User: This site on the target, a DUF397 domain-containing protein from Streptomycetaceae, poses an awkward chemical problem. It is mostly one loop, Thr16 to Cys29, where greasy Leu18 and Leu24 sit near positively charged Lys19, and Gly25 and Gly27 offer a binder no side chain to grip. I have an antibody Fv placed against it, with each chain numbered sequentially from its first residue.
Target sequence: MTIANGIPSDEIAGVTWLKAQASLGAGECVEVASLPGGEVAVRNSRHPEGPALIFTKAELRAFLEGAKSSEFDGIAA
Starting heavy-chain and light-chain sequences: VH: EVQLVQSGAEVKKPGSSVKVSCKASGYTIEGSAVHWVRQAPGQSLEWIGYILPYVGVTDYNQKFKNRATLTVDNPTNTAYMELSSLRSEDTAFYYCVNFYDDDLYWGQGTLVTVSS VL: DIQLTQSPSTLSASVGDRVTITCRASESISRLGINYLTWFQQKPGKAPKLLMYAADNLQSGVPSRFSGSGSGTEFTLTISSLQPDDFATYYCQQALNLRWSFGQGTKVEVK

Predicted complex (target, then binder):
Amino acid sequence: MTIANGIPSDEIAGVTWLKAQASLGAGECVEVASLPGGEVAVRNSRHPEGPALIFTKAELRAFLEGAKSSEFDGIAA
Amino acid sequence: EVQLVQSGAEVKKPGSSVKVSCKASGYTIEGSAVHWVRQAPGQSLEWIGYILPYVGVTDYNQKFKNRATLTVDNPTNTAYMELSSLRSEDTAFYYCVNFYDDDLYWGQGTLVTVSS
Amino acid sequence: DIQLTQSPSTLSASVGDRVTITCRASESISRLGINYLTWFQQKPGKAPKLLMYAADNLQSGVPSRFSGSGSGTEFTLTISSLQPDDFATYYCQQALNLRWSFGQGTKVEVK
């Protein structure tokens, strides 16, 4: 199962899209899903028909470590 | 129709356990937390804990950490809350709450009565 | 854990009155521009109903006479002109780090 960058998110079958509870009621959030092949998908919940970005688990882990360390907080300010 | 349907009222003796079910209809329980909240008659709301259904991770209010157990059975789309070593002060309405599609859905509530 | 204190605990009011309820958190519940404060309305025998989220955003289907404000540790819910349907108990709730706390509630009752 090969899922490439830019795939329409609604064409990725059989996955659960996760979003943070901080997005309660906002309708706008980053969503992530684990793919059967061991990769991860990221999408914009406002555009469920829009493109998904596909990352390795290692790439997502590095991003999560940076986020937990506040490396990206300035972009969200 | 999107809703959470809980199991029926329970009458229990002190020292026993209760297990309340919460079945989602109209959607699949997702990667959002299922929270459990209780309310004793005439009292305020009290948070028990949450479970993340996709990964099974739980966290609890310290008051309940040694007595509450939260689980999910994904094939049946049902969350469970078990409370052990029941006391009369555990008499309350118990609610499951789940975030779906930008809203919070509450179960209808389950009255658990603990009496001698 | 973060404690929420509401004031007043009980409020007697008449239809048409402006009602203000406050919620104070024991520590800041604002992070990265997000206020982790929710308001619920509850009537006897019913589950709580979501009223406001992120402190100042009105939930869909809630009348515009409800408004919220605040950040950090101090938050308010205002009903600009109280209606008969608004006699109820109101709870603030925080959700920072997925750990929930509730205020003790404010009962709004007929004068």
What holds it there?

Expert: In the model, heavy-chain Asp102 forms a salt bridge with target Lys19, while heavy-chain Phe99 and Leu104 and light-chain Tyr53 gather around target Leu24. Heavy-chain Tyr54 covers Thr16 and Leu18. All of this is computed, not measured: each effect we discuss comes from comparing how a structure prediction model rates the interfaces.

User: Take that as the parent sequence. What does the mutant with heavy-chain L104F and light-chain I34P do?

Expert: The modelled interface deteriorates. Leu104, in CDR-H3, packs against target Leu24; Ile34, in CDR-L1, only grazes Ala22. The mutant isn't placed confidently, so its new contacts can't be read. Proline may stiffen the light-chain loop, but the two edits can't be separated.

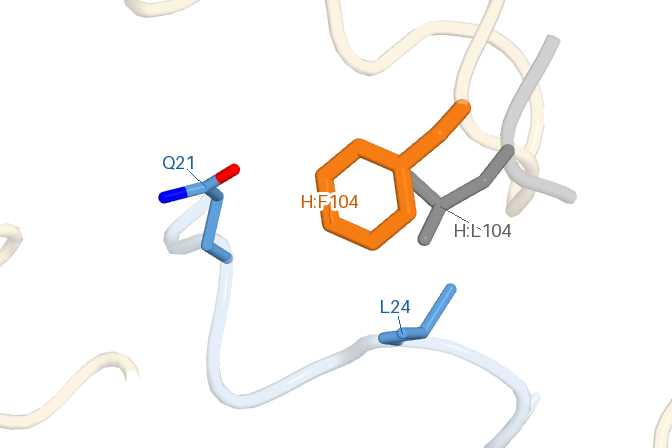
Heavy-chain L104F near target Gln21 and Leu24, with the old side chain in gray, the new one in orange and target residues in blue. Each close-up shows one of several predicted models, with close polar atoms joined by dashes; some don't hold up in repeat predictions, and the text doesn't count them.

User: From the same parent sequence, how about heavy-chain S32Y with Y54F?

Expert: This pair is expected to reduce affinity. Ser32, in CDR-H1, lies at the fringe of Lys19, and Tyr54, in CDR-H2, packs on Thr16 and Leu18. Phenylalanine keeps the ring but loses the hydroxyl, while tyrosine at 32 adds bulk. Either could be the cause, and the model gives no dependable pose to decide.

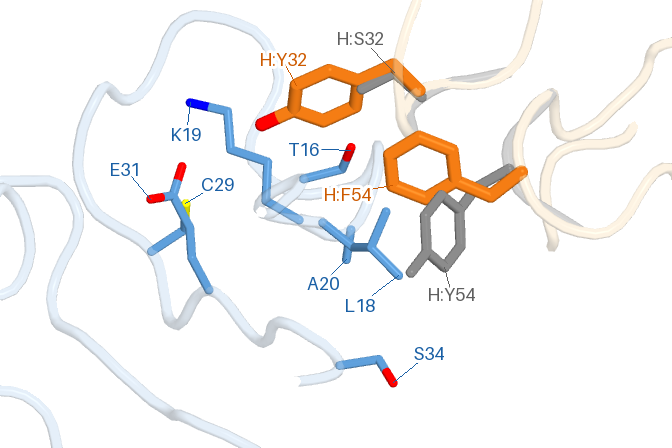
Heavy-chain Y54F and S32Y laid onto the earlier design's pose, near target Thr16, Leu18 and Lys19.

User: And heavy-chain F99Y together with D102A, both in CDR-H3?

Expert: Again the modelled interface deteriorates. In the parent sequence, Phe99 packs on Lys19 and Leu24. Asp102 has its salt bridge with Lys19, and its side chain also hydrogen-bonds to the backbone of Gly27. Alanine can make neither interaction, which probably hurts, though F99Y may contribute. The mutant's own contacts are too uncertain to interpret.

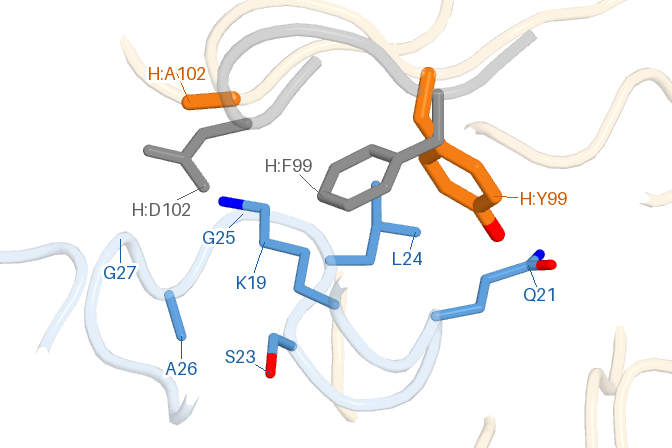
Heavy-chain F99Y and D102A laid onto the earlier design's pose, near target Lys19, Leu24, Gly25 and Gly27.

User: What if heavy-chain G31I is paired with light-chain Y53D?

Expert: The prediction is weaker binding. Gly31, in CDR-H1, sits at the margin of Thr16 and Leu18. Tyr53, a light-chain framework residue, packs on Leu24 and Gly25, and its side chain hydrogen-bonds to Gly25's backbone. Aspartate probably gives up the aromatic cover over Leu24, but the new pose is unreliable and G31I can't be excluded as a cause.

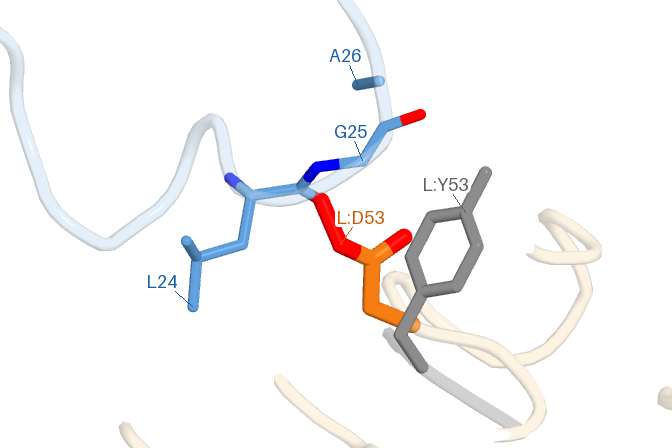
Light-chain Y53D near target Leu24, Gly25 and Ala26.

User: Still on the starting design, what does a single edit in CDR-H2, heavy-chain V55N, do?

Expert: The modelled interface improves, so V55N joins the parent sequence. Neither Val55 nor Asn55 steadily touches the target, so direct contact doesn't explain the gain. Elsewhere, heavy-chain Glu30 now packs on Thr16 and the Asp102 backbone pairs with that of Gly25, while Tyr54 loses Thr16 but keeps Leu18. Any benefit is presumably indirect.

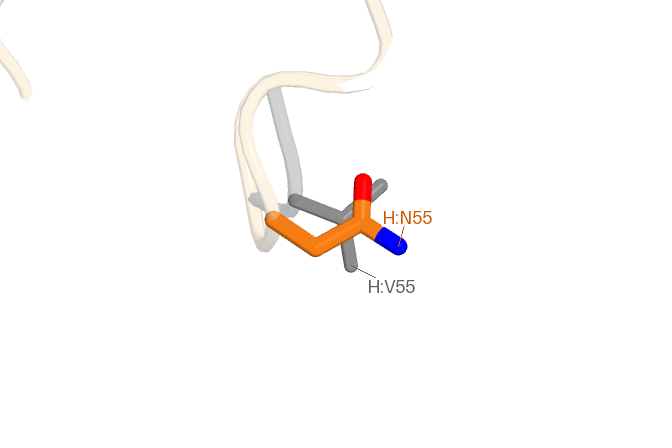
Heavy-chain V55N, with no target residue close enough to be drawn.

User: With V55N in place, what about heavy-chain D103L?

Expert: Predicted affinity is essentially unchanged, and the parent sequence stays as it is. Asp103, in CDR-H3, only brushes Leu24, and so does Leu103. A greasy side chain seems to gain little where contact is so slight.

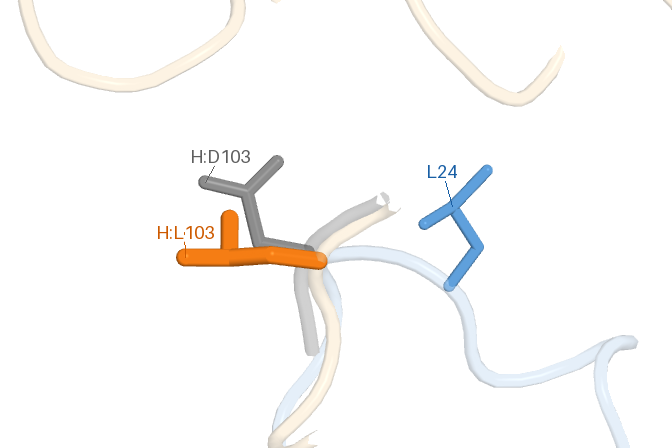
Heavy-chain D103L near target Leu24.

User: Now heavy-chain D102F with light-chain Y36H. Doesn't that discard the salt bridge?

Expert: It does, yet the modelled interface improves greatly, and both edits are carried forward. Phe102 packs across Lys19, Ser23, Gly27, Glu28 and Cys29, and its backbone keeps the hydrogen bond with Gly25. In CDR-L1, Tyr36 had packed on Ala22, which His36 scarcely reaches. The large aromatic surface at 102 probably outweighs the lost charge pairing, although this mutant alone can't assign the credit.

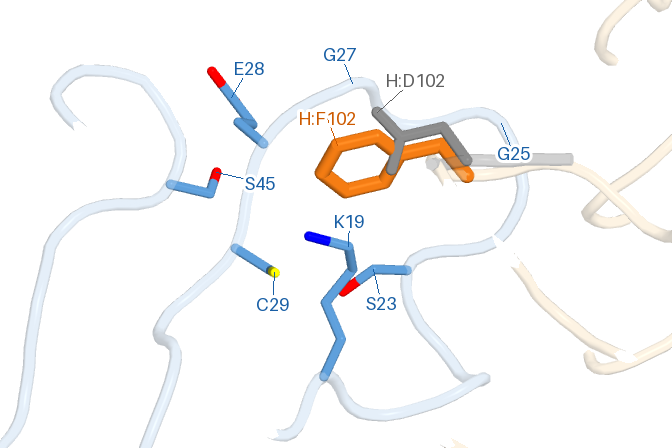
Heavy-chain D102F near target Lys19, Ser23, Gly27, Glu28 and Cys29.

User: Then test position 102 in reverse: heavy-chain F102D, alongside E30I.

Expert: This mutant is expected to reduce affinity sharply. Asp102 recovers the salt bridge with Lys19 but covers much less of the loop, and heavy-chain Phe99 loses its packing on Ser23. In CDR-H1, Ile30 still packs on Thr16 but, having no polar side chain, loses Glu30's hydrogen bond. Both changes may matter.

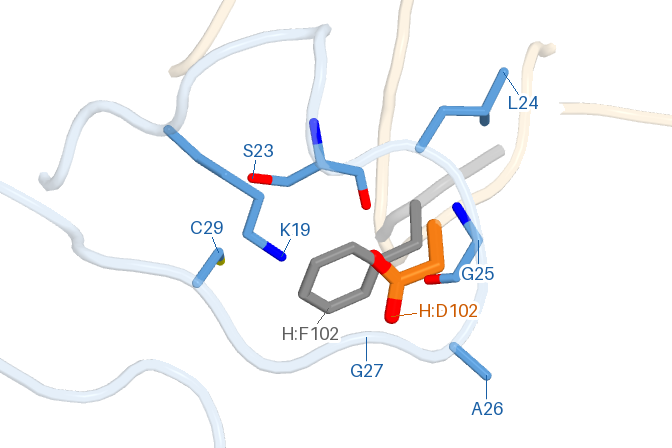
Heavy-chain F102D near target Lys19, Ser23, Gly25, Gly27 and Cys29.

User: Keeping Phe102 and Glu30, what does heavy-chain Y54R do by itself?

Expert: The modelled interface deteriorates badly. Tyr54 packs on Leu18, and arginine probably suits that greasy neighbour poorly because it replaces an aromatic ring with a charged chain. Where Arg54 settles is unclear, but here the loss belongs to one edit.

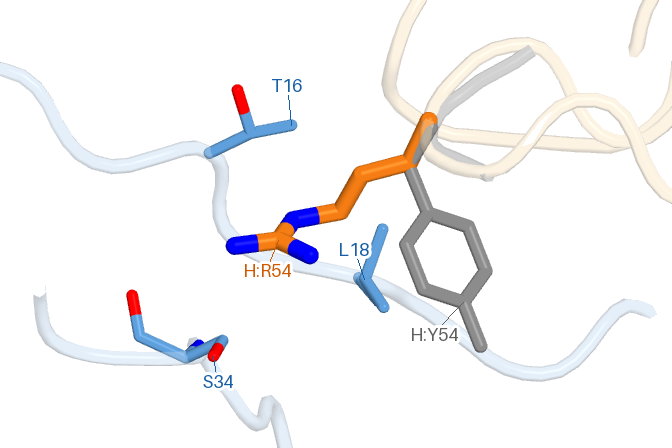
Heavy-chain Y54R laid onto the earlier design's pose, near target Thr16, Leu18 and Ser34.

User: Back to position 103, this time with an aromatic: heavy-chain D103Y?

Expert: No real change is predicted, so the edit isn't adopted. Tyr103 skims Leu24 much as Asp103 did. Aspartate and tyrosine appear interchangeable here, probably because the side chain has so little to do with the target.

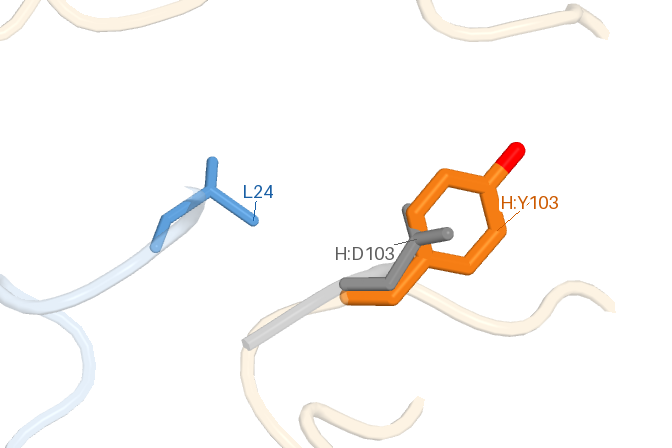
Heavy-chain D103Y near target Leu24.

User: And heavy-chain E30N, which removes the charge at position 30?

Expert: Expected affinity holds level, and the parent sequence keeps Glu30. Asn30 both hydrogen-bonds to Thr16 and packs on it, just as Glu30 does. A polar side chain seems to be enough; the negative charge appears unnecessary.

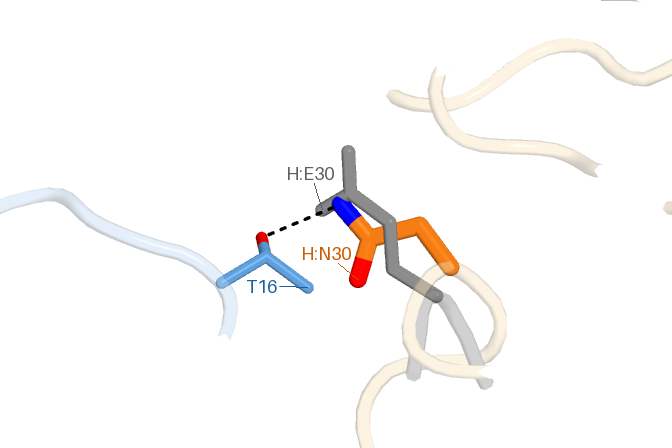
Heavy-chain E30N near target Thr16.

User: Could a larger ring help at 99? Consider heavy-chain F99W with V57K.

Expert: The modelled interface deteriorates strongly. Phe99 now packs on Lys19, Ala20, Gln21, Ser23 and Leu24, so tryptophan may be too bulky for so enclosed a spot. Val57, in CDR-H2, has no steady target contact, but its change to lysine can't be ruled out, and the mutant's pose is not trustworthy.

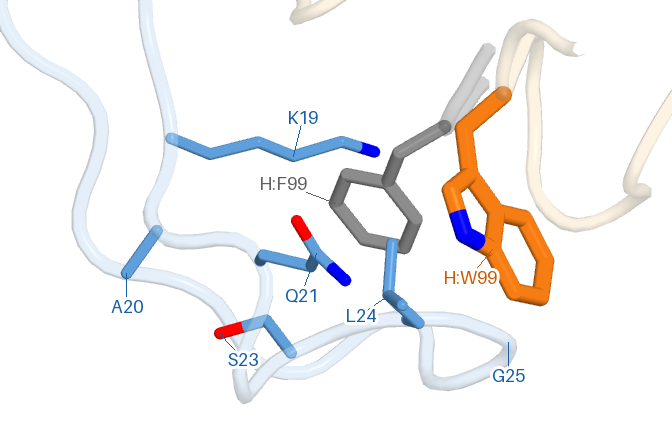
Heavy-chain F99W near target Lys19, Ala20, Gln21, Ser23 and Leu24.

User: Now heavy-chain F102D again, but with G31T instead of an edit at position 30?

Expert: This too is expected to reduce affinity. Asp102 regains its salt bridge with Lys19 and its hydrogen bond to Gly27's backbone, and keeps the backbone pairing with Gly25, but the wide packing of Phe102 is gone. Thr31 touches its surroundings as lightly as Gly31 did. Lost aromatic surface is the likelier reason, though G31T isn't tested alone.

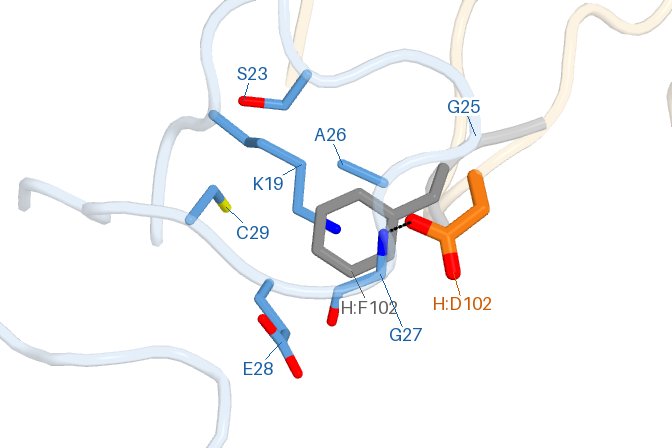
Heavy-chain F102D near target Lys19, Ser23, Gly25, Gly27 and Glu28.

User: What about a subtler swap, heavy-chain L104M with light-chain A95T?

Expert: The modelled interface deteriorates markedly, more than the direct contacts explain. Met104 still packs on Leu24, and in CDR-L3 Thr95 stays at the edge of Gln21, as Ala95 did. The visible loss is next door, where Phe99 lets go of Lys19 and Ser23. Which edit is responsible remains open.

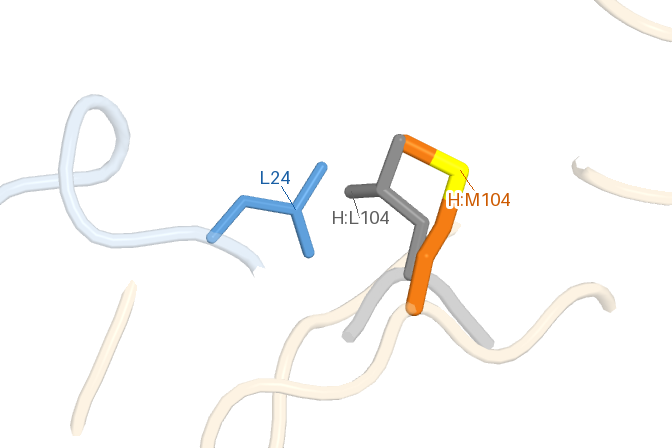
Heavy-chain L104M near target Leu24.

User: And heavy-chain S32G combined with D103Y?

Expert: This mutant is expected to enhance affinity, and both edits enter the parent sequence. Gly32 gives up Ser32's faint touch on Lys19, Tyr103 still only skims Leu24, and Phe99 loses Ser23, so the contacts don't account for the gain. Since D103Y alone changed nothing, S32G or the combination is the likelier source.

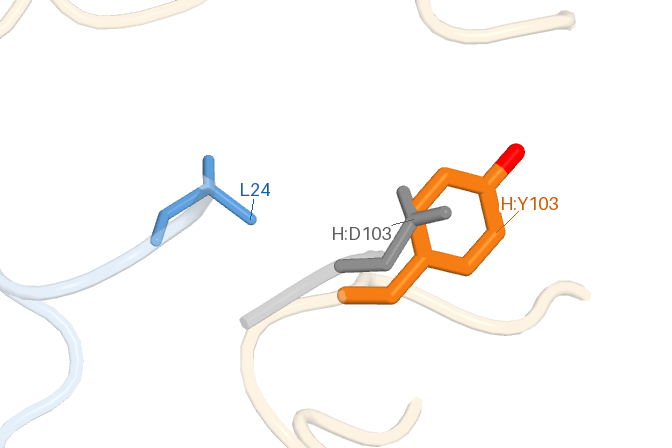
Heavy-chain D103Y near target Leu24.

User: On that parent sequence, what do heavy-chain F99L and L104S do?

Expert: Together they greatly weaken the modelled interface. Leu99 keeps Gln21 and Leu24 but loses Lys19 and Ala20, and Ser104 no longer reaches Leu24. Phe102 also drops Lys19, Ser23 and its backbone bond with Gly25, though Asp101 gains a salt bridge with Lys19. Less greasy surface around Leu24 is a probable cause, with the shares of the two edits unknown.

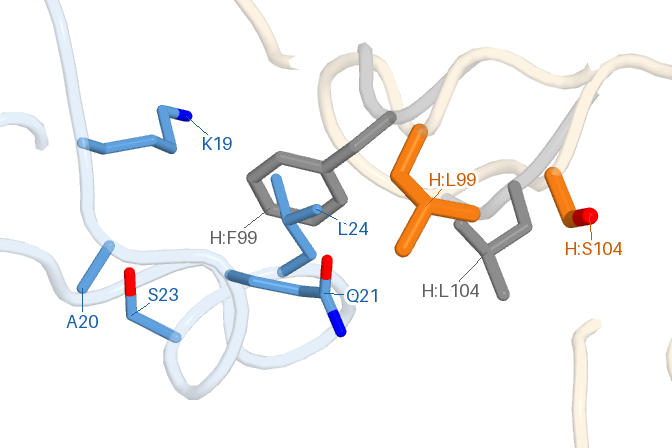
Heavy-chain F99L and L104S near target Lys19, Ala20, Gln21, Ser23 and Leu24.

User: So which design comes out on top overall?

Expert: The parent sequence used for that last comparison. It carries heavy-chain S32G, V55N, D102F and D103Y plus light-chain Y36H, and its modelled interface is far better than the starting one.
Final heavy-chain and light-chain sequences: VH: EVQLVQSGAEVKKPGSSVKVSCKASGYTIEGGAVHWVRQAPGQSLEWIGYILPYNGVTDYNQKFKNRATLTVDNPTNTAYMELSSLRSEDTAFYYCVNFYDFYLYWGQGTLVTVSS VL: DIQLTQSPSTLSASVGDRVTITCRASESISRLGINHLTWFQQKPGKAPKLLMYAADNLQSGVPSRFSGSGSGTEFTLTISSLQPDDFATYYCQQALNLRWSFGQGTKVEVK

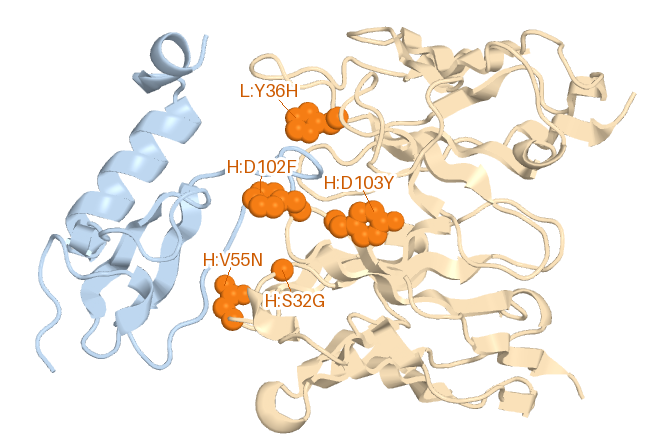
The whole final complex, with the target in pale blue, the binder in pale orange and the side chains that differ from the start as orange spheres.

User: What, then, does this target want from a binder?

Expert: The predictions favor a greasy, largely aromatic heavy-chain surface over the loop. Position 102 favors phenylalanine: both mutants that restore aspartate fare worse despite regaining the Lys19 salt bridge, though each carries a second edit. Position 54 wants tyrosine beside Leu18. Arginine is clearly disfavored there, while phenylalanine was tried only alongside S32Y.

Keep Phe99 and Leu104 around Leu24. Every mutant that changes either one is predicted to be worse, but always with a companion edit, so the exact demands are uncertain. Position 30 needs a polar side chain for Thr16, and glutamate or asparagine serves. Position 103 is tolerant, and the gains involving positions 32 and 55 lack a contact-based explanation.

On the light chain, Tyr53 is worth keeping for Leu24 and Gly25, although its replacement was tested only with G31I. Leu32, Leu50 and Leu98, and heavy-chain His35, which hydrogen-bonds to Gln21, also touch the target in the final model, but were never varied. Above all, avoid trading broad packing for a single charge pair with Lys19. Whether any of these designs really binds is still unknown.